# An antibody against the strands and loop of a KTSC domain

On one side of a bacterial KTSC domain-containing protein, a set of beta strands displays a tryptophan and a valine among charged side chains. Next to them runs an acidic loop with a methionine in it. This is the surface covered by our binder, an antibody Fv made of a heavy-chain and a light-chain variable domain.

Target sequence: MPSTVIRRFVYDEMEENLWVEFTTGRRYVYSGVPHEVADAFRGAFAKGVYFNTRIRDRFPYREIVHEHPQAETQS

Starting antibody: VH: EVQLVESGAEVKKPGSSVKVSCKASGGTFSNSFISWVRQAPGQGLEWMGRILPPFGVTRYAQKFQGRVTITADESTSTAYMELSSLRSEDTAVYYCARMGPGGLQFVFQYWGQGTTVTVSS VL: QSALTQPASVSGSLGQSVTISCTGTSSVNLGNNVVSWYQQHPGKAPNLMIYDSNRASGVSNRFSGSKSGNTASLTISGLQAEDEADYYCSSATGGNRFVFGGGTKLTVL

In silico complex, binder last:
């Protein structure tokens, strides 16, 4: 069974969005994630297992295309 | 220990743009929102917007929507605020602030020293 | 219109206590949001003092915060000369943004 290896995540308390970066460098946002789900995820002993069972297929999501600020675009 | 160092003072003409930088050190740049807050002479504090640096996601105060652009460069641990179409009312000290982690995202925990921007004709 | 209402000024004598209020409006419900307090000396950046009832690291226990209903309070006991500064409250708005109160100038007599 492939495991999900999470490099970092941030829960936006105001917007109720869960921002996740995997060790592959791919990044996603999960929408409408309740505070209690985010708290349980943050406290989970096995975060990859919790993510796969309680988050991955339970909430709307989209992949974030790599858009890093460039010196040229910042002027 | 977190420190935020902002770029130097600016003098600008009406109608131009300004871009202020905020370099973070002494802590992780990647796990916390960075806000921008301004203060006109003799006036109070006014929140302008925030960014989550590793993801580039922003939220702006309605007053500044369309004029402000907040960006971040994670490789240099630097956030930027650009304000366009400057007018004399934009004369202020511009602060960056790092928000607290997790549930403290509503708290302006560490502050830069401020950047004075003067808009005059 | 300010979304958080603070008195413009308060004063107290050395060694006494003062309380600075911060009252929410229809768009800001302080009871459901973290309220934070910032001290600002002239020419300096704001400094976090209090969030709800918690003191920020290094802040004297002379500073305390409380909430009741839609009003938050900052209490400073044992007033010292260095407490003379501007004080701001802050909270999230109903539009998922932040606001500051208008600020209160504390004068130590």

Residues are numbered sequentially along each chain, without an antibody numbering scheme. All structures and effects on binding here are computed predictions, and none has been checked by experiment.

In the starting model, the heavy-chain loop CDR-H2 lies across the target's strands, around V10 and W19. CDR-H3 and the light-chain loop CDR-L3 meet the target's loop at E13 and M14. Each round makes one or more swaps in the parent, meaning the best design so far, and a variant that outperforms the parent replaces it.

## CDR-H3 and the acidic patch

Round 1 makes the heavy-chain swap G103->K, which outperforms the parent in silico. The glycine, in CDR-H3, only grazes target E13. Lysine lies against that glutamate and forms salt bridges with both E13 and target D39, which sits on a helix. A long side chain with a positive tip suits this acidic patch, and reaching those charges probably explains the gain. K103 is carried forward.

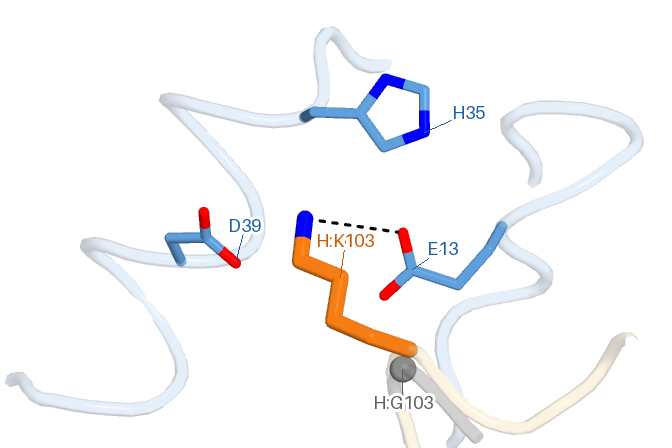
Heavy-chain G103->K near target E13, H35 and D39, with the old side chain in gray, the new one in orange and target residues in blue. Here and below, any dashes link polar atoms that lie close in one sampled model; the text counts only contacts that most of the models share.

## CDR-H2 across the strands

In round 2, heavy-chain V57->I underperforms in silico. Valine and isoleucine both rest against target W19, so the contacts alone do not explain the difference. There may be little room for an extra carbon beside the tryptophan ring. The parent keeps its valine.

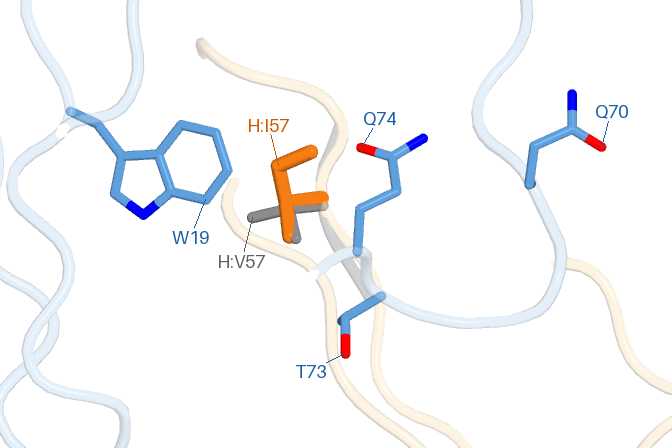
Heavy-chain V57->I beside target W19, Q70, T73 and Q74.

Round 3 tries heavy-chain P54->A, and the variant outperforms its parent in silico. With proline, the backbone at this position hydrogen-bonds to target R27; with alanine, it bonds to target R8. Proline's ring restricts the backbone, so removing it may let CDR-H2 settle more comfortably on the strands. A54 joins K103 in the parent.

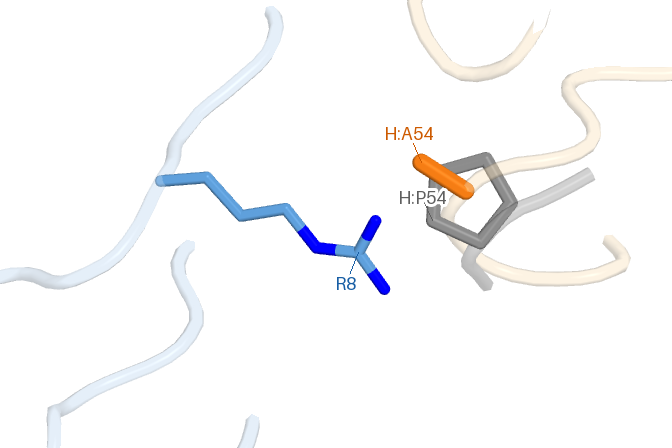
Heavy-chain P54->A next to target R8.

Heavy-chain A54->W, in round 4, underperforms by a wide margin in silico. In place of alanine's backbone bond to target R8, tryptophan spreads over target R8, F9, V10 and E21 and hydrogen-bonds to E21. The antibody shifts, however. Although heavy-chain K103 gains packing against target E13, heavy-chain F55 loses its contact with target V20 and E21. The big ring seems to win its contacts at a neighbor's expense, and alanine stays.

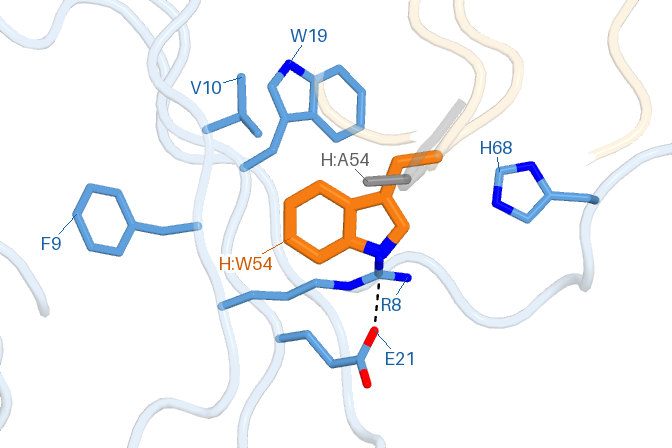
Heavy-chain A54->W among target R8, F9, V10, W19 and E21.

Round 5 moves one residue along with heavy-chain F55->Y, which underperforms in silico. Phenylalanine covers target V10, W19, V20, E21 and R27. Tyrosine keeps W19, V20 and R27 in a shifted pose but lets go of V10 and E21. Its added hydroxyl needs space and a hydrogen-bond partner, which this site may not readily offer. F55 is retained.

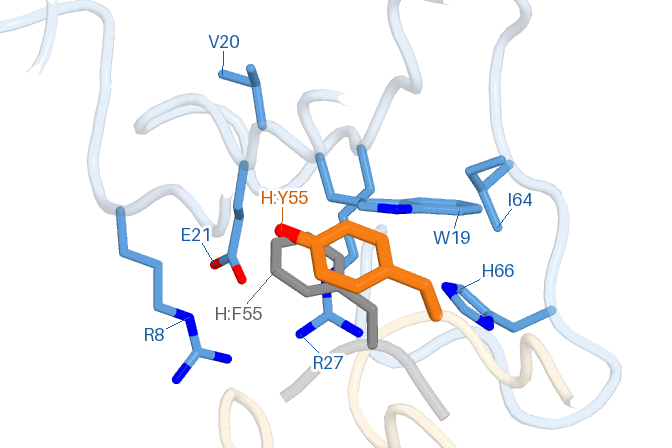
Heavy-chain F55->Y with target residues including W19, V20, E21 and R27.

## CDR-L3 and the hydrophobic contacts

The light-chain swap R97->I in round 6 performs about level with the parent in silico. Either side chain at this CDR-L3 position only brushes target M14. The pose moves, but trading a charge for a hydrophobic group builds no closer contact, and the swap is not kept.

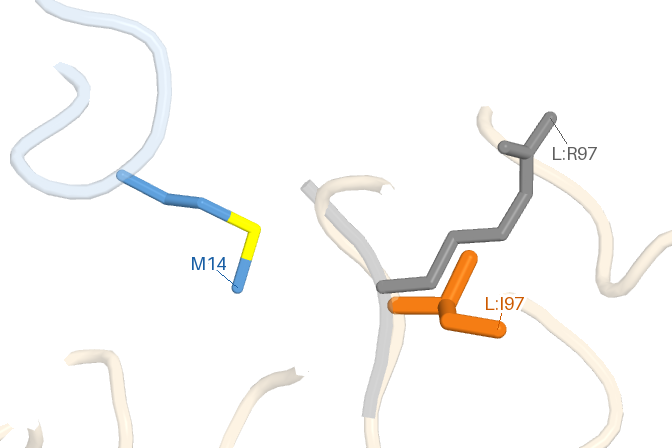
Light-chain R97->I near target M14.

Round 7 combines heavy-chain S30->D/L52->K/F55->L with light-chain F98->M, and the result badly underperforms in silico. In the parent, heavy-chain S30 is at the fringe of target R8, heavy-chain L52 and F55 share target V10 and W19, and light-chain F98 leans on target M14. The variant cannot be placed reliably on the target, so its contacts are unknown. Putting a charge on a hydrophobic patch while removing aromatic rings is plausibly costly, but no single swap can be blamed. All are dropped.

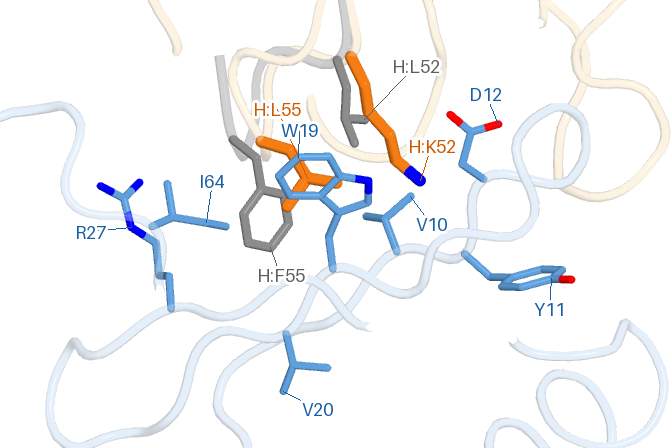
Heavy-chain L52->K/F55->L, with the variant laid onto the parent's pose near target V10, D12, W19 and R27.

With heavy-chain V57->A, round 8 outperforms the parent in silico. Alanine still reaches target W19, and elsewhere heavy-chain K103 gains packing against target E13. Together with round 2, this orders the position by size: alanine ahead of valine, and valine ahead of isoleucine. A reasonable inference is that a methyl group supplies the contact, while extra bulk hinders the loop's fit. A57 goes into the parent.

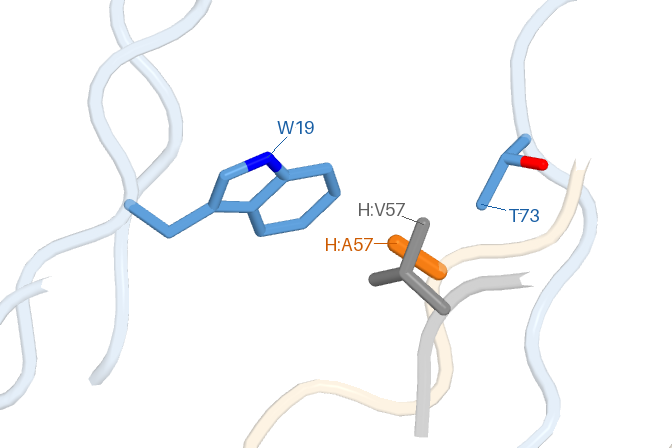
Heavy-chain V57->A beside target W19 and T73.

## CDR-H1 and the contacts along strand and loop

Round 9 tests heavy-chain S32->Y, which roughly ties with the parent in silico. Neither serine nor tyrosine at this CDR-H1 position makes a lasting contact with the target, although the pose shifts. The larger side chain appears to have nothing to engage, and the parent is unchanged.

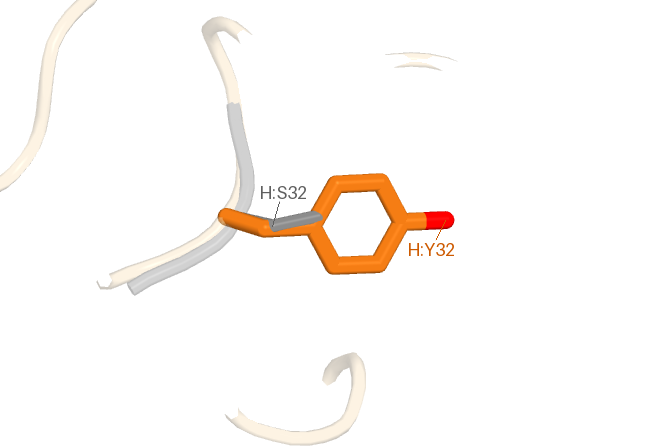
Heavy-chain S32->Y, with no target residue close enough to be drawn.

In round 10, heavy-chain N31->L/R50->K/Q105->L plus light-chain N96->E underperforms heavily in silico. In the parent, heavy-chain N31 touches target V10, heavy-chain R50 forms salt bridges with target D12 and E15, and heavy-chain Q105 hydrogen-bonds to the target backbone at Y11 and E13. Light-chain N96 sits against target M14 and E15.

No dependable pose emerges for the variant. Leucine cannot supply glutamine's side-chain hydrogen bonds, and a new glutamate might be repelled by the acidic loop, but these effects cannot be separated here. The set is discarded.

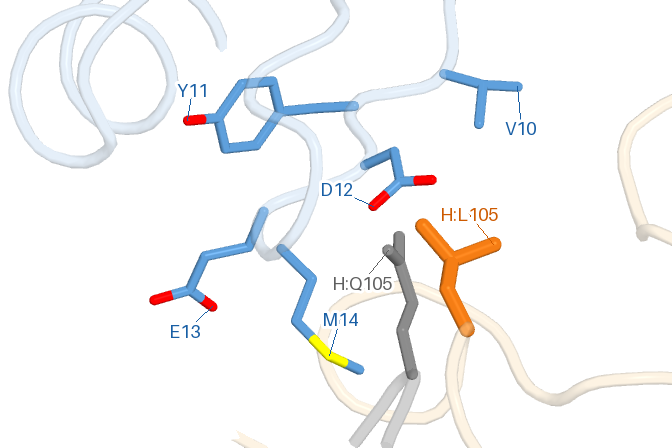
Heavy-chain Q105->L alongside target V10, Y11, D12, E13 and M14.

Round 11 puts all its swaps in CDR-H2, as heavy-chain L52->F/F55->L/T58->V/R59->H, and it too underperforms by a long way in silico. The parent's L52 and F55 cover the hydrophobic strand patch, its T58 skims target Q74, and its R59 pairs with target E15. The variant's placement is too uncertain to read contacts from. Reshaped packing could be responsible, as could exchanging arginine for a shorter, mostly neutral histidine. None of the swaps is kept.

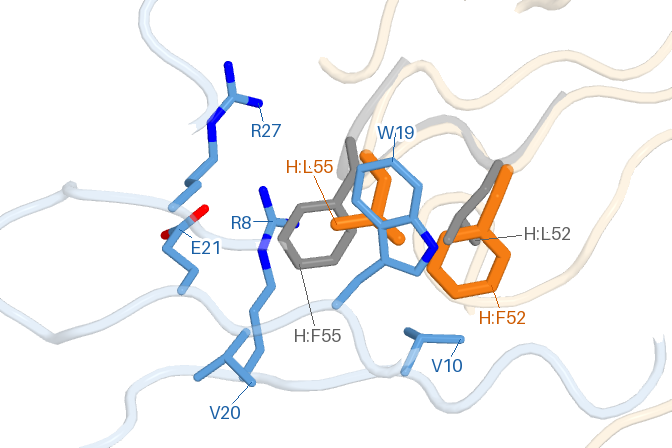
Heavy-chain L52->F/F55->L, with the variant laid onto the parent's pose by target V10, W19, V20, E21 and R27.

A single swap, heavy-chain F55->V, makes round 12 underperform severely in silico. Valine keeps target W19 but otherwise meets target V29 and I64 as the antibody moves. Heavy-chain A54 picks up W19 and heavy-chain E74 gains a salt bridge to target R27, while heavy-chain L52 loses target V10 and W19, and heavy-chain A57 also loses W19. Such a broad rearrangement suggests that the phenyl ring holds the whole loop in position. The parent keeps F55.

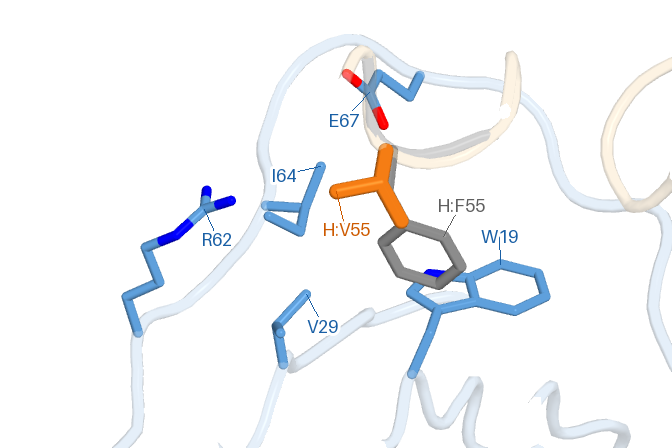
Heavy-chain F55->V, with the old binder laid onto the new pose near target W19, V29 and I64.

Round 13 brings heavy-chain R50->Y, which underperforms in silico. Arginine bridges to target D12 and E15 and lies against target M14, whereas tyrosine makes only glancing contact with the acids. A neutral ring cannot replace that charge pairing, which is the likely cost. R50 stays.

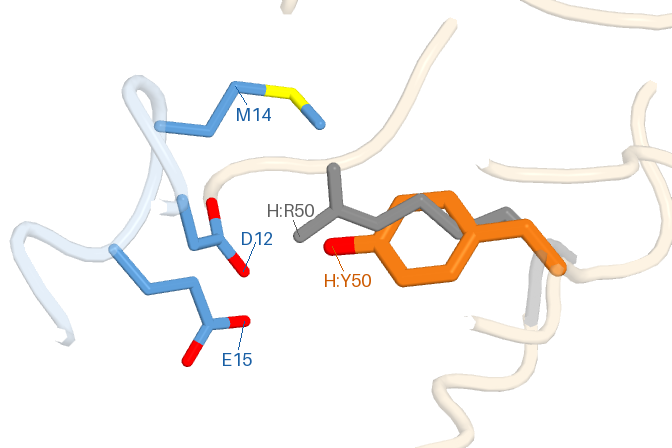
Heavy-chain R50->Y with target D12, M14 and E15.

For round 14 the swap is heavy-chain Q105->Y, and it greatly underperforms in silico. The parent's glutamine rests on target E13 and hydrogen-bonds to the backbone of target Y11 and E13. With tyrosine, the model finds no trustworthy arrangement of the complex. Bonds to a backbone demand precise geometry, which a slim amide can probably meet where a bulky ring cannot. Round 10, which also removes this amide, is consistent with that reading. Q105 is retained.

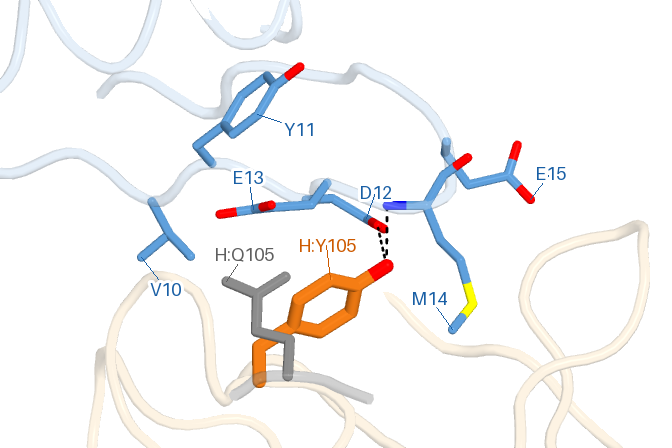
Heavy-chain Q105->Y beside the target stretch from V10 to E15.

## The rim of the interface and its charged neighbors

Round 15 joins heavy-chain S32->Y/G102->D with light-chain G95->S/R97->T, and the combination outperforms the parent in silico. Heavy-chain G102 only grazes target E13, but in the shifted pose aspartate lies against R42, on a target helix, and forms a salt bridge with it. Heavy-chain position 32 and light-chain position 95 have no consistent target contact before or after, and light-chain position 97 remains at the edge of target M14.

The new charge pair is the most visible explanation, especially as S32->Y alone makes little difference in round 9. Still, G102->D is never tested by itself, so the credit belongs to the group. All four swaps are carried forward.

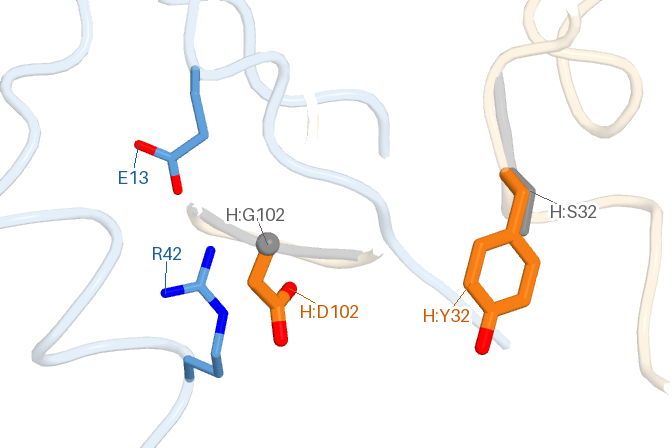
Heavy-chain S32->Y/G102->D, with target E13 and R42.

In round 16, heavy-chain R50->N/G56->Y/R59->H with light-chain N96->L underperforms sharply in silico. Heavy-chain Y56 reaches target R27, H66 and P69, where glycine only skims target E67, and light-chain L96 keeps asparagine's contacts with target M14 and E15. However, heavy-chain N50 loses arginine's salt bridges to target D12 and E15. Heavy-chain H59 touches E15 and hydrogen-bonds to both acids, in place of a salt bridge to E15. Heavy-chain A54 also loses its backbone bond to target R8.

Removing positive charge opposite the acids may outweigh the added packing. That would agree with round 13, although no swap is isolated here. The parent stands.

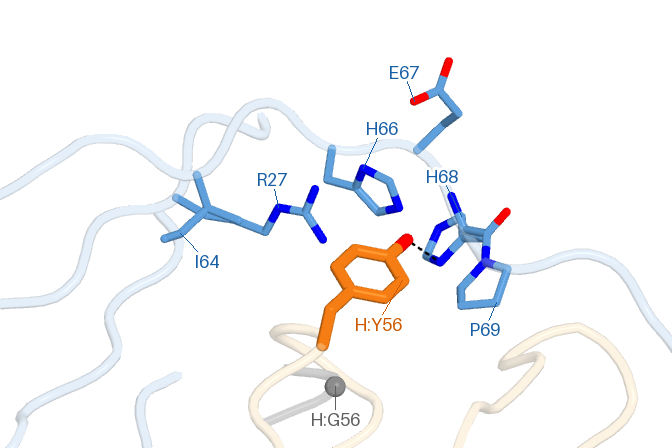
Heavy-chain G56->Y near target R27, H66, E67 and P69.

## The whole interface

The best design overall comes from round 15, and it far outperforms the starting antibody in silico. It carries heavy-chain S32->Y/P54->A/V57->A/G102->D/G103->K and light-chain G95->S/R97->T, and its interface is predicted with confidence.

Final antibody: VH: EVQLVESGAEVKKPGSSVKVSCKASGGTFSNYFISWVRQAPGQGLEWMGRILPAFGATRYAQKFQGRVTITADESTSTAYMELSSLRSEDTAVYYCARMGPDKLQFVFQYWGQGTTVTVSS VL: QSALTQPASVSGSLGQSVTISCTGTSSVNLGNNVVSWYQQHPGKAPNLMIYDSNRASGVSNRFSGSKSGNTASLTISGLQAEDEADYYCSSATGSNTFVFGGGTKLTVL

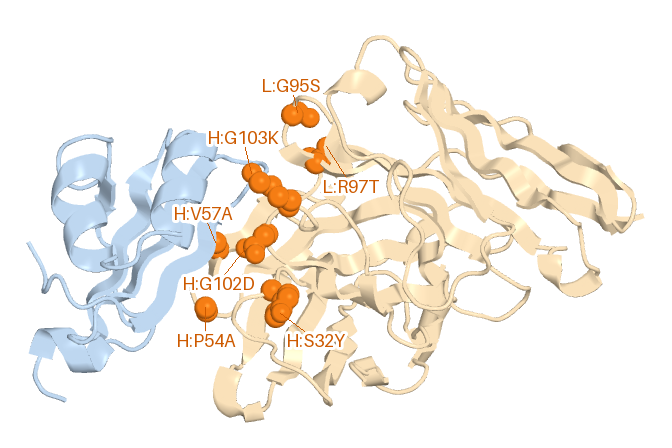
The whole final complex, with the target in pale blue, the binder in pale orange and side chains that differ from the start as orange spheres.

On the strands, the predictions favor a closely fitted hydrophobic contact around target V10 and W19. Heavy-chain F55 is central, doing better than tyrosine and far better than valine, with heavy-chain L52 alongside it. Nearby, small is preferred: alanine is the best residue tried at both heavy-chain 54 and 57.

Around the target's loop, they favor complementary charge and hydrogen bonds. Heavy-chain R50 pairs with target D12 and E15, heavy-chain R59 with E15, and heavy-chain K103 with target E13 and D39, while the amide of heavy-chain Q105 holds the target backbone. Heavy-chain F106 and light-chain N96 and F98 surround target M14. At the edges, heavy-chain E74 and D102 meet target R8 and R42 respectively. Of these positions, only heavy-chain 50, 103 and 105 are tested singly.

For predicted binding, the things to avoid are bulk at heavy-chain 54 and 57, replacing heavy-chain F55 or Q105, and removing positive charge opposite the acidic loop. In these models, a new contact tends to be a poor trade when it displaces the packing and charge pairs already there.